The target is the MazF family toxin of a toxin-antitoxin system from Companilactobacillus.

Target sequence: MNRKTTKSDDILVLYVSFVDSNGGKKRPVLVVETTDDAFTFFSLTTQYDKKSDKIKKQYYKIKKWKKAGLLKQTYVDIGKIREISFKSKIDFYKIGELTIDDITGLSEFIEKFYQ

Starting minibinder sequence: EEEEVSEAEIDRIIRAVRRLLRAARRGSYSATEILRTYRRVLRVLRRGNGDEDDAIVTIDVSGAGGNPEEILRELLRILRRLRRRVRRRRRRRQ

Backbone model:
């Protein structure tokens, strides 16, 4: 039951196609909130250095990424909020969850970003 | 679930966003309210698109640079576009 086990601050991998891709790719995401029908999420990325300064301002640097189940330094893109239905054909699975340090840090970052 | 998004529901959300925009102009807003408003718009947009199988729905406010007024104006543009689409669908059915 995907919707019963998915919760805020979980890190999932989605199998999605994006523009320019040669087919489906595995994309890590951070769950923001779930409902009975869907979940909202931020995208996760390791591609920080190539981004414009404007885009970098919306990227939160995860402090404890290894303990969260990630393989590399990873960033949360808070400028794009997305939603997917639990009924979609897109497969996903959980790989970890944010540590308390990063739950707190992300919350503070979001507050500052909207100041 | 109530499968179809009504114009009345969209109008209620537009009024809520306008109220929050006025508060933001006075410097009286919270990140929590803005984020809840994002999620509310995402949900109605997902329901209004009519194809749940393909729907990763995205709201992208990267251009606003964290500016609450610009973010809320972008949300209004999105909602007005959705309302036009809902109106067209109802006319074709009738």
């Amino acid at each position: 039951m995907n919707r019963k086990t998915t919760k805020s601050d979980d890190i999932l991998v989605l199998y999605v196609s994006f523009v320019d891709s040669n087919g489906g790719k595995k994309r890590p995401v951070l769950v923001v909130e779930t409902t009975d029908d869907a979940f909202t999420f931020f995208s996760l990325t390791t591609q920080y250095d190539k981004k414009s300064d404007k885009i970098k301002k919306q990227y939160y640097k995860i402090k404890k990424w290894k303990k969260a189940g990630l393989l590399k330094q990873t960033y949360v893109d808070i400028g794009k909020i997305r939603e997917i239905s639990f009924k979609s054909k897109i497969d996903f699975y959980k790989i970890g969850e944010l540590t308390i340090d990063d739950i707190t840090g992300l919350s503070e970052f979001i507050e500052k970003f909207y100041q | 679930e109530e499968e179809e998004v009504s114009e009345a529901e969209i109008d209620r959300i537009i009024r809520a966003v306008r109220r929050l925009l006025r508060a933001a102009r006075r410097g009286s807003y919270s990140a929590t309210e803005i984020l809840r408003t994002y999620r509310r718009v995402l949900r109605v947009l997902r329901r209004g698109n009519g194809d749940e199988d393909d729907a990763i729905v995205t709201i992208d406010v990267s251009g606003a640079g964290g500016n609450p007024e610009e973010i809320l104006r972008e949300l209004l543009r999105i909602l007005r576009r959705l309302r036009r689409r809902v109106r067209r669908r109802r006319r074709r059915r009738q």

Nothing here has been measured: every structure and every effect on binding is a computed prediction.

## Trial 1: positions 31 and 42

Changing binder Ala31 to Phe and Leu42 to Tyr makes predicted binding much weaker. Both sit in the binder's second helix, where Ala31 rests against target Glu111 and Tyr114, and Leu42 against target Ile81, Arg82 and Glu83. The variant cannot be placed reliably on the target. Aromatic rings may crowd these sites, though either substitution could be responsible. The starting design remains the current lead.

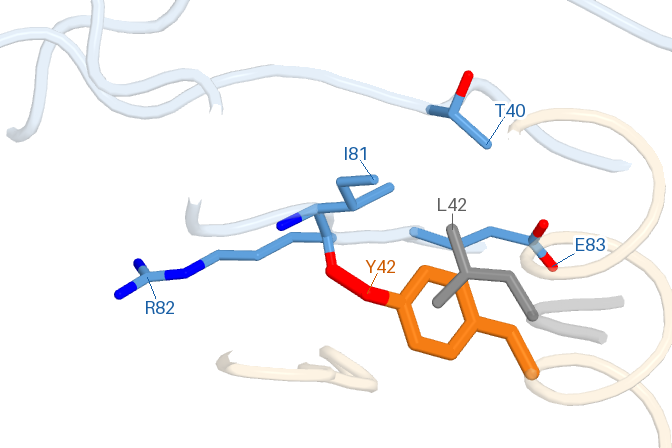
Binder Leu42 to Tyr, with the old side chain gray, the new one orange, and target Thr40, Ile81, Arg82 and Glu83 blue. In every panel, a dashed line is a polar contact in that particular model; the text goes by what most predictions agree on, which may be fewer bonds.

## Trial 2: positions 1, 46 and 57

Glu1 to Ala, Arg46 to Trp and Val57 to Phe are together strongly disfavored by the calculation. Binder Glu1 has no stable contact, but Arg46 forms a salt bridge with target Glu83, and Val57, in the binder's strand, pairs with that residue's backbone. No trustworthy complex emerges. Losing the charge pair while adding bulk nearby is a plausible cause.

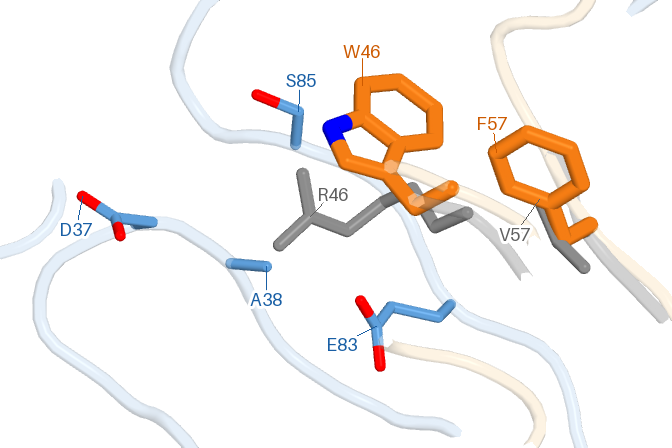
Arg46 to Trp and Val57 to Phe, with target Asp37, Ala38, Glu83 and Ser85.

## Trial 3: positions 1 and 59

With Glu1 to Asn and Ile59 to Thr, the design is far inferior by the score. In the current lead, Ile59 hydrogen bonds backbone to backbone with target Ile81. Threonine could make the same bond, yet the variant's placement is uncertain. The isoleucine side chain may help position the strand, although the change at the binder's tip is not excluded.

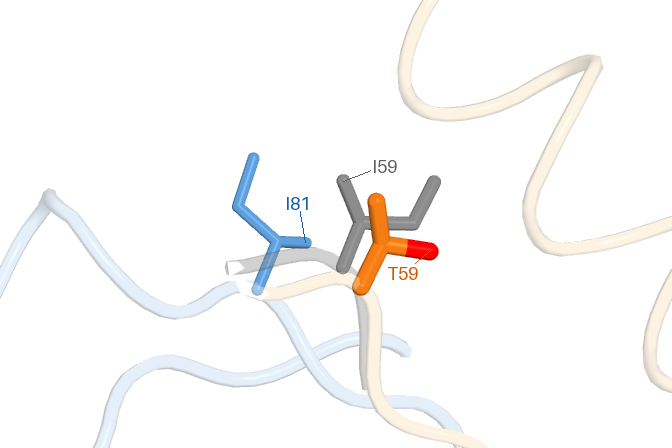
Ile59 to Thr, beside target Ile81.

## Trial 4: positions 46 and 52

Arg46 to Met and Glu52 to Arg give weaker predicted binding. Met46 touches target Glu83 and Ile84, but a neutral side chain cannot keep the salt bridge. Binder Ile56 gains contact with target Phe18, while binder Arg39 and Leu42 lose target Thr40 and Arg82, respectively. Loop position 52 makes no lasting contact either way, so the missing charge pair is the likelier explanation.

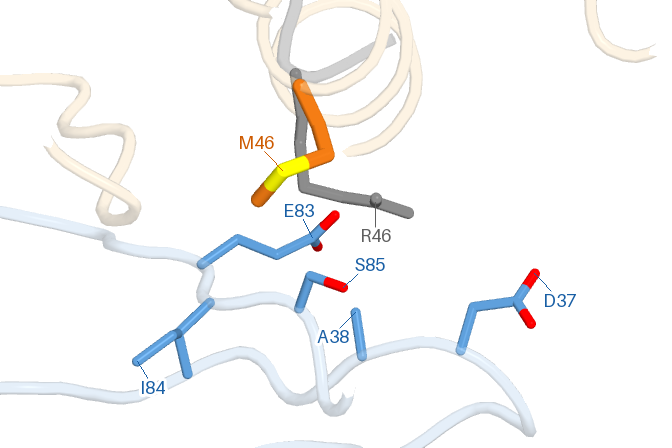
Arg46 to Met, with target Asp37, Ala38, Glu83, Ile84 and Ser85.

## Trial 5: positions 59 and 62

The calculation heavily disfavors Ile59 to Leu combined with Ser62 to Asp, and it finds no dependable binding mode. Leucine keeps the size of Ile59 but lacks the branching near the backbone that suits strands. Aspartate puts a charge where Ser62, in the following loop, hydrogen bonds to target Gln58. Either could unsettle this stretch.

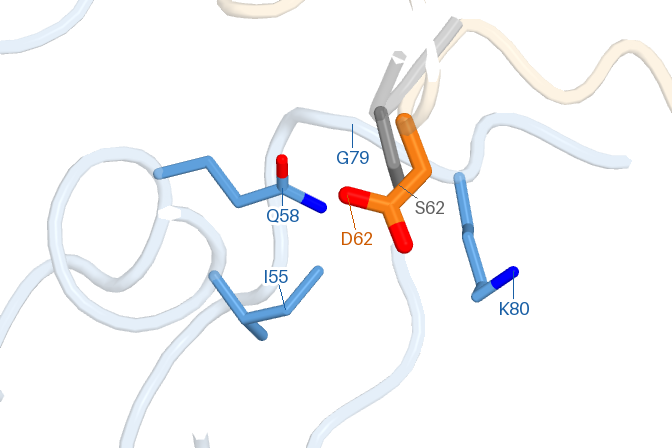
Ser62 to Asp, with target Ile55, Gln58, Gly79 and Lys80.

## Trial 6: positions 43 and 46

Replacing two helix residues, Arg43 to Tyr and Arg46 to Tyr, leaves predicted binding far weaker. Arg43 only grazes target Thr35 and Glu83, whereas Arg46 supplies the salt bridge to Glu83. The new contacts cannot be assigned with confidence, but removing two positive charges beside an acidic patch is probably costly.

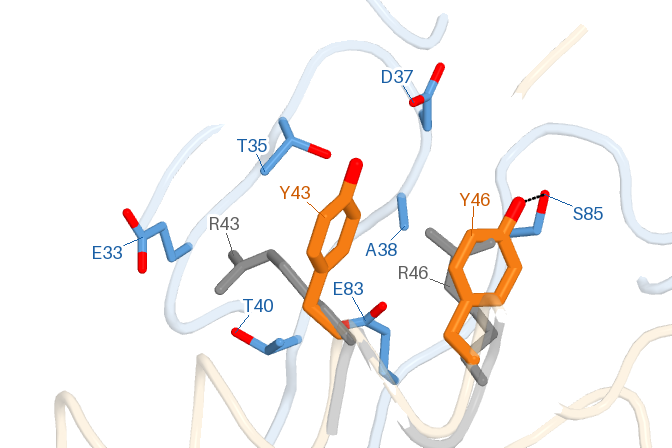
Arg43 to Tyr and Arg46 to Tyr, with target Glu33, Thr35, Asp37, Thr40 and Glu83.

## Trial 7: positions 53, 61 and 62

Three loop substitutions, Asp53 to Pro, Val61 to Thr and Ser62 to Thr, give stronger predicted binding. Thr61 keeps the backbone pairing with target Gly79 and adds a hydrogen bond to that backbone, as its new hydroxyl permits. Thr62 retains the bond to target Gln58 and now also nestles against it. Position 53 shifts from brushing target Ser88 to brushing Ser85, and proline may stiffen its loop. Credit cannot be divided, and all three enter the current lead.

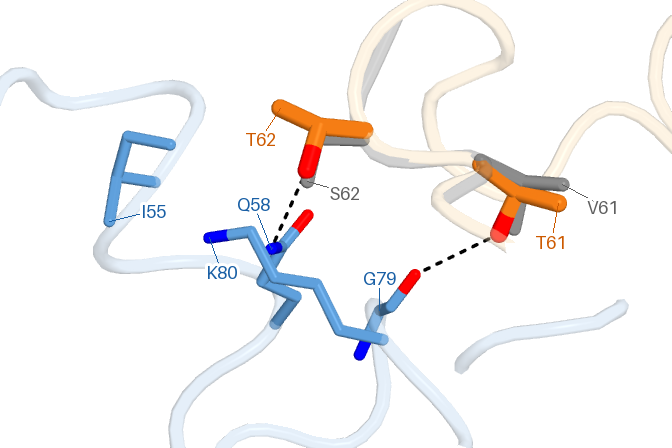
Val61 to Thr and Ser62 to Thr, with target Ile55, Gln58, Gly79 and Lys80.

## Trial 8: positions 35 and 56

Leu35 to Gln with Ile56 to Met is superior by the score. In the helix, Leu35 hardly reaches target Ile110 and Tyr114, whereas Gln35 contacts both and hydrogen bonds to Tyr114. An amide may suit this partly polar neighbor better than a hydrocarbon does. Met56, just before the strand, keeps target Phe41, Arg82 and Ile84 but gives up Ile90. Binder Asp54 moves from target Lys89 to Lys87, and Val57 gains contact with target Glu83. Both substitutions are carried forward.

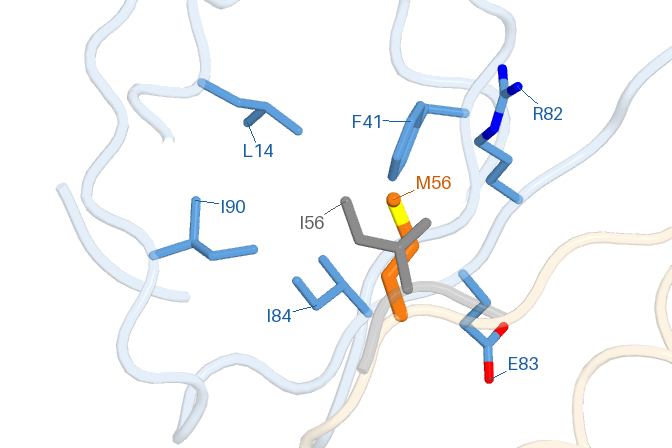
Ile56 to Met, with target Leu14, Phe41, Arg82, Ile84 and Ile90.

## Trial 9: positions 42 and 66

After Leu42 to Phe and Gly66 to Trp, predicted binding is much weaker, with no reliable arrangement of the two chains. Leu42 fits against target Ile81 through Glu83, and loop residue Gly66 skims target Phe113 and Tyr114. A ring at position 42 may again be too bulky, but tryptophan could equally disrupt a loop that relies on glycine's flexibility.

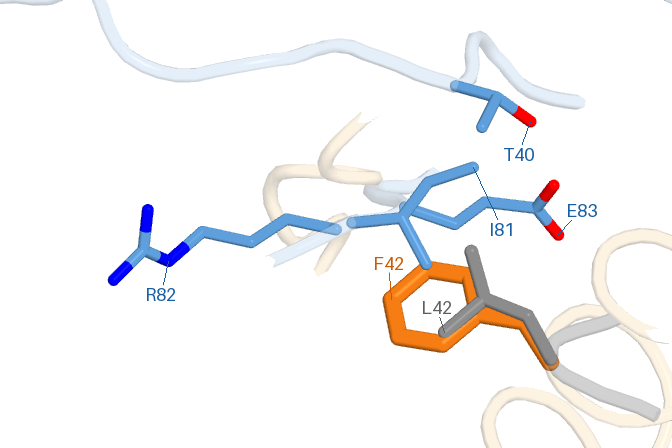
Leu42 to Phe, overlaid on the earlier design's pose, with target Thr40, Ile81, Arg82 and Glu83.

## Trial 10: positions 38 and 54

The pairing of Tyr38 to Trp and Asp54 to Ile is markedly inferior by the score. Helix residue Tyr38 lies against target Ile81 and hydrogen bonds to the backbone of target Gly79. Tryptophan touches both but loses the bond. Asp54 bonds to target Ser85 and contacts Lys87 and Ser88, while isoleucine holds none of them. Binder Arg46 and Val57 also lose some contact. Both substituted sites seem to prefer a polar group.

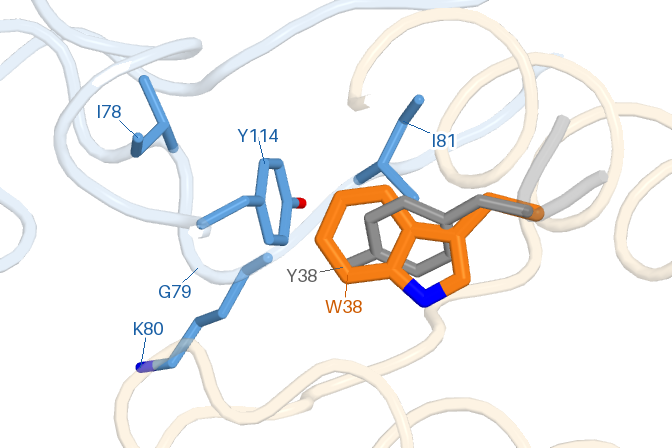
Tyr38 to Trp, with target Ile78, Gly79, Lys80, Ile81 and Tyr114.

## Trial 11: positions 43 and 59

Arg43 to Lys and Ile59 to Val are sharply disfavored by the calculation. In the current lead, Arg43 forms a salt bridge with target Glu33 and leans on Glu83. Lysine keeps the charge with less reach and fewer hydrogen bond donors, while valine shortens the strand residue paired with target Ile81. These conservative changes leave the binding mode unresolved, suggesting that exact shape matters at one or both sites.

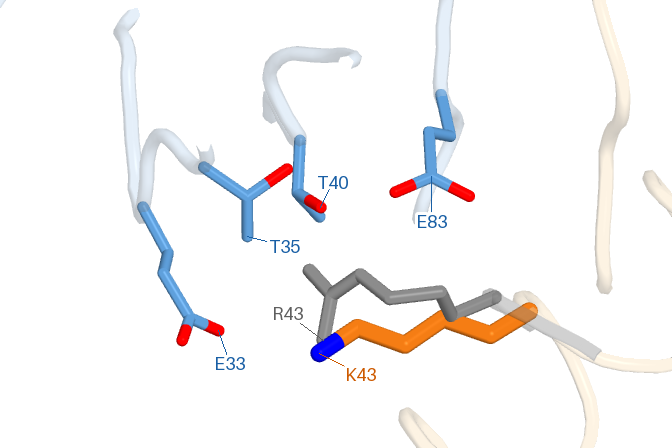
Arg43 to Lys, with target Glu33, Thr35, Thr40 and Glu83.

## Trial 12: positions 2 and 43

Predicted binding is weaker with Glu2 to Arg and Arg43 to Trp. Arg2 removes a like-charge approach to target Asp37, and binder Arg46 gains a salt bridge there. However, Trp43 has no persistent contact, forfeiting the bridge to target Glu33. Binder Asp60 nears the similarly charged target Asp20, Tyr38 loses its bond to target Gly79, and Gln35 loosens from target Ile110 and Tyr114. These losses appear to outweigh the gains.

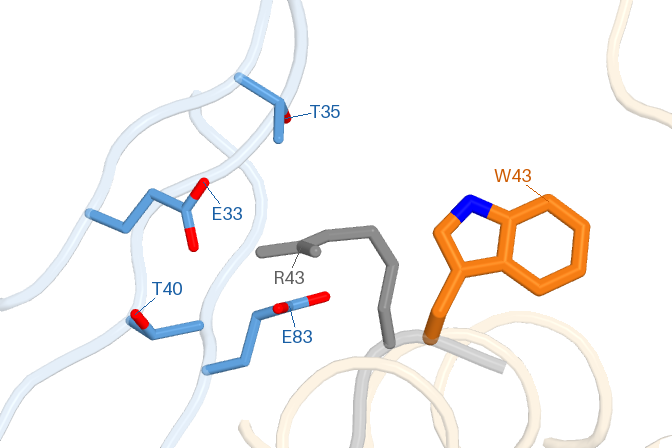
Arg43 to Trp, with target Glu33, Thr35, Thr40 and Glu83.

## Trial 13: positions 42, 57 and 62

Leu42 to Ala, Val57 to Pro and Thr62 to Ser produce a design far inferior by the score, and its position on the target is undetermined. Alanine would leave a gap over target Ile81 through Glu83, proline removes a backbone NH from the strand, and serine drops the methyl group that probably meets target Gln58. Any of them could contribute.

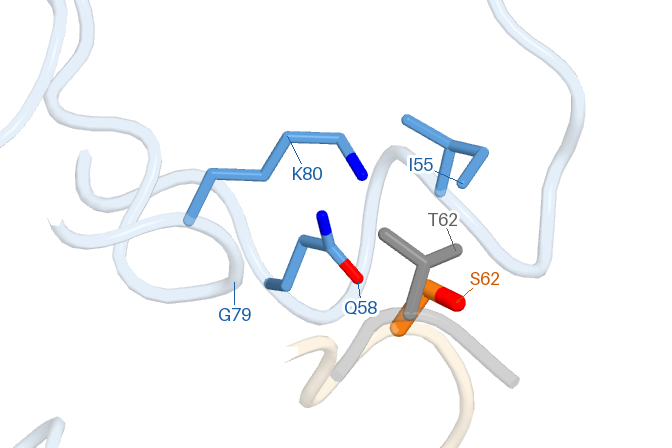
Thr62 to Ser, with target Ile55, Gln58, Gly79 and Lys80.

## Trial 14: positions 1 and 65

The calculation strongly disfavors Glu1 to Asp together with Gly65 to Met. Met65 turns a faint contact with target Phe113 into a fuller one. Asp1 no longer brushes target Lys87, and binder Asp54 loses target Ser88. Such modest changes do not explain so large a drop, though the loop may need a shape that glycine adopts most easily.

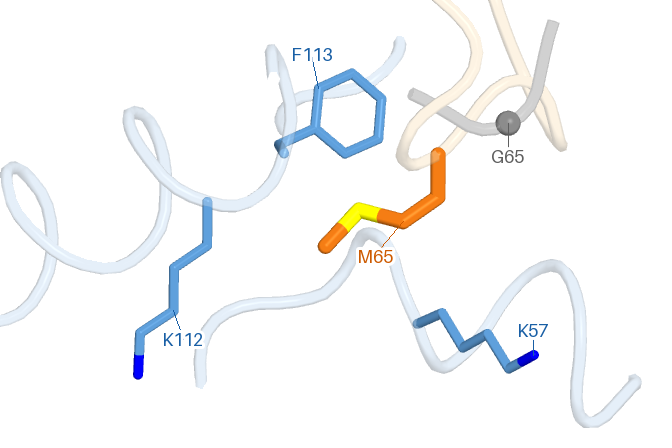
Gly65 to Met, with target Lys57, Lys112 and Phe113.

## Trial 15: positions 60 and 65

With Asp60 to Trp and Gly65 to Ile, predicted binding is far weaker and no credible complex forms. Asp60, in the strand, lies against target Lys80, where a small acidic residue is a natural partner. Tryptophan removes that charge, and isoleucine constrains the loop beside target Phe113. Both are plausible liabilities.

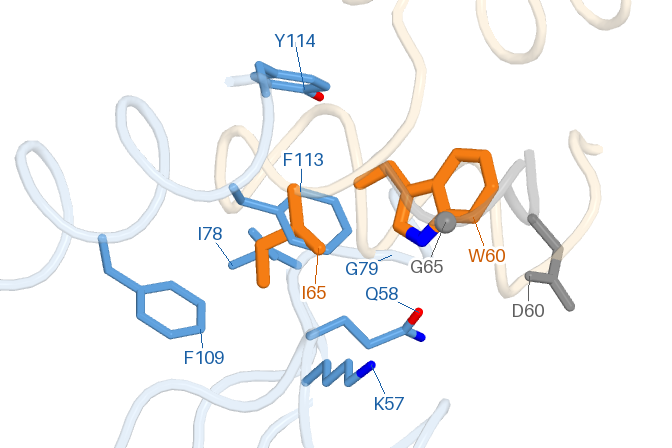
Asp60 to Trp and Gly65 to Ile, overlaid on the earlier design's pose, with target Lys57, Gln58, Gly79, Phe113 and Tyr114.

## Trial 16: positions 35 and 60

Gln35 to Lys plus Asp60 to Glu is greatly inferior by the score. Lysine brings a charge to the site where Gln35 meets hydrophobic target Ile110 and bonds to Tyr114. Glutamate lengthens the side chain next to target Lys80. With the modelled complex too uncertain to read, their effects cannot be separated.

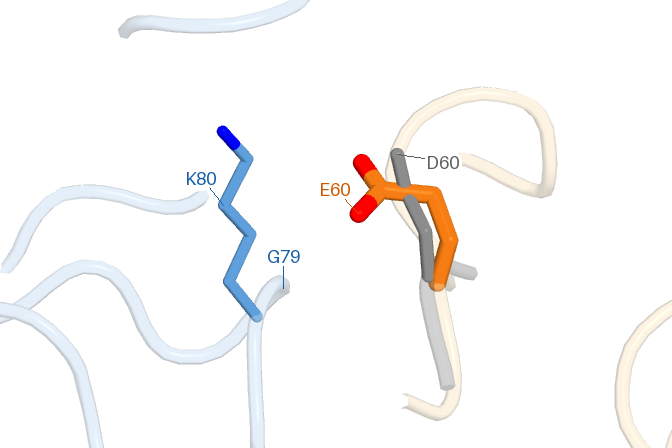
Asp60 to Glu, with target Gly79 and Lys80.

## Trial 17: positions 39 and 54

Arg39 to Ile and Asp54 to Asn are favored by the calculation. Helix residue Ile39 keeps contact with target Thr40 but gives up Ile81 and the salt bridge to Glu33. Asn54 stays against target Lys87 and Ser88 while losing Ser85. Binder Tyr38 gains a hydrogen bond to the backbone of target Ile81, and Gln35 sits less closely against target Ile110 and Tyr114.

The contacts alone do not explain the improvement. Perhaps the shorter isoleucine lets the helix settle, while binder Arg36 and Arg43 satisfy target Glu33. Both substitutions join the current lead.

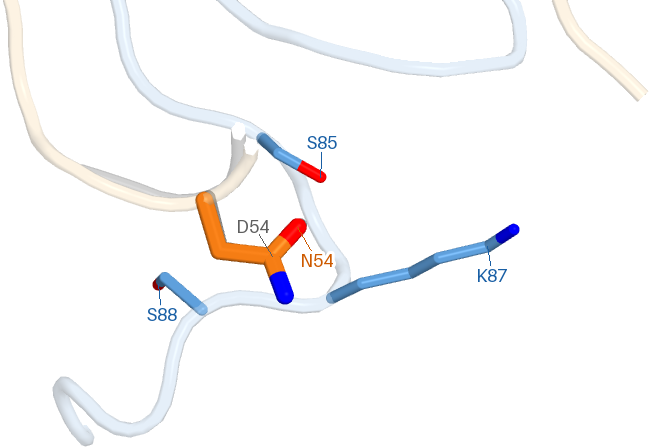
Asp54 to Asn, with target Ser85, Lys87 and Ser88.

## Trial 18: positions 57 and 74

Changing Val57 to Pro and Glu74 to Leu makes predicted binding much weaker. Pro57 keeps a backbone hydrogen bond with target Glu83 but loses valine's close fit against it. Binder Arg43 loses a bond to target Thr40, and Asn54 shifts from target Lys87 to Lys89. Position 74, in the third helix, has no regular target contact before or after, so distortion of the strand by proline is the likelier cause.

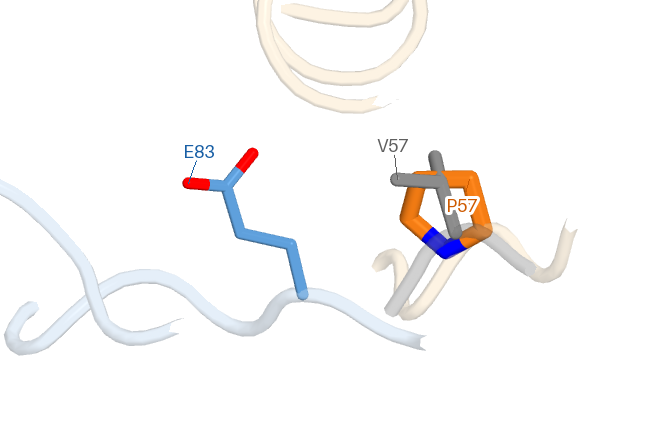
Val57 to Pro, beside target Glu83.

## Trial 19: positions 3, 50 and 78

Glu3 to Lys, Gly50 to Ala and Ile78 to Glu are inferior by the score. None of these residues holds the target, before or after. Even so, binder Tyr38 loses its bond to target Ile81, Arg46 loses target Ala38, and Val57 loosens from target Glu83. The effect is presumably indirect, perhaps because a charge replacing Ile78 in the third helix disturbs the binder's fold.

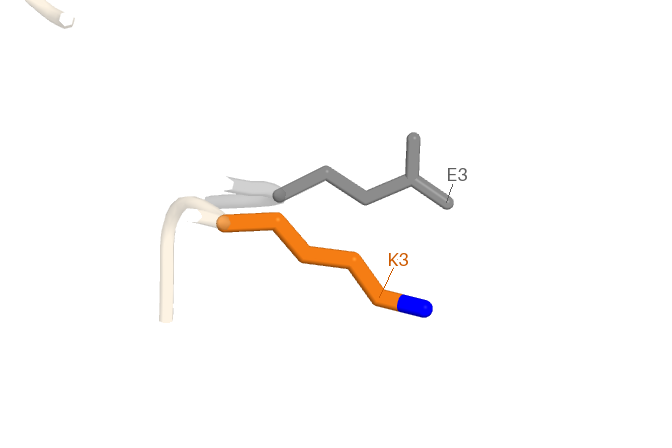
Glu3 to Lys, with no target residue near enough to be drawn.

## What the target wants

The best design overall comes from trial 17, and it is far superior to the start by the score, with a confidently modelled interface. It carries Leu35 to Gln, Arg39 to Ile, Asp53 to Pro, Asp54 to Asn, Ile56 to Met, Val61 to Thr and Ser62 to Thr.

Final sequence: EEEEVSEAEIDRIIRAVRRLLRAARRGSYSATEIQRTYIRVLRVLRRGNGDEPNAMVTIDTTGAGGNPEEILRELLRILRRLRRRVRRRRRRRQ

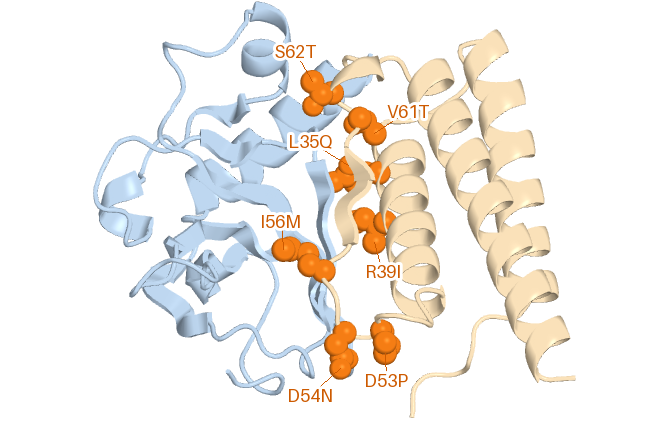
The whole final complex, with the target pale blue, the binder pale orange and side chains that differ from the start as orange spheres.

The predictions favor a binder that pairs its backbone with target Gly79, Ile81 and Glu83, using Thr61, Ile59 and Val57. Around this strand, they favor small polar residues at binder positions 54, 60 and 62, and hydrophobic Met56 against target Phe41 and Ile84.

In the binder's second helix, the preferred set is a medium aliphatic side chain at 42, compact Ile39, Tyr38 bonding to the target backbone, and arginines at 43 and 46 facing target Glu33 and Glu83. Target Tyr114 is a further anchor, surrounded by binder Ala31, Ile34 and Ile71, with hydrogen bonds from Tyr29 and Gln35.

The calculation disfavors designs that add aromatic bulk at these interface sites, replace Arg43 or Arg46, alter Ile59, put proline in the strand, or enlarge Gly65 or Gly66. Because every trial combines substitutions, these preferences are firmest where the same position recurs with the same outcome.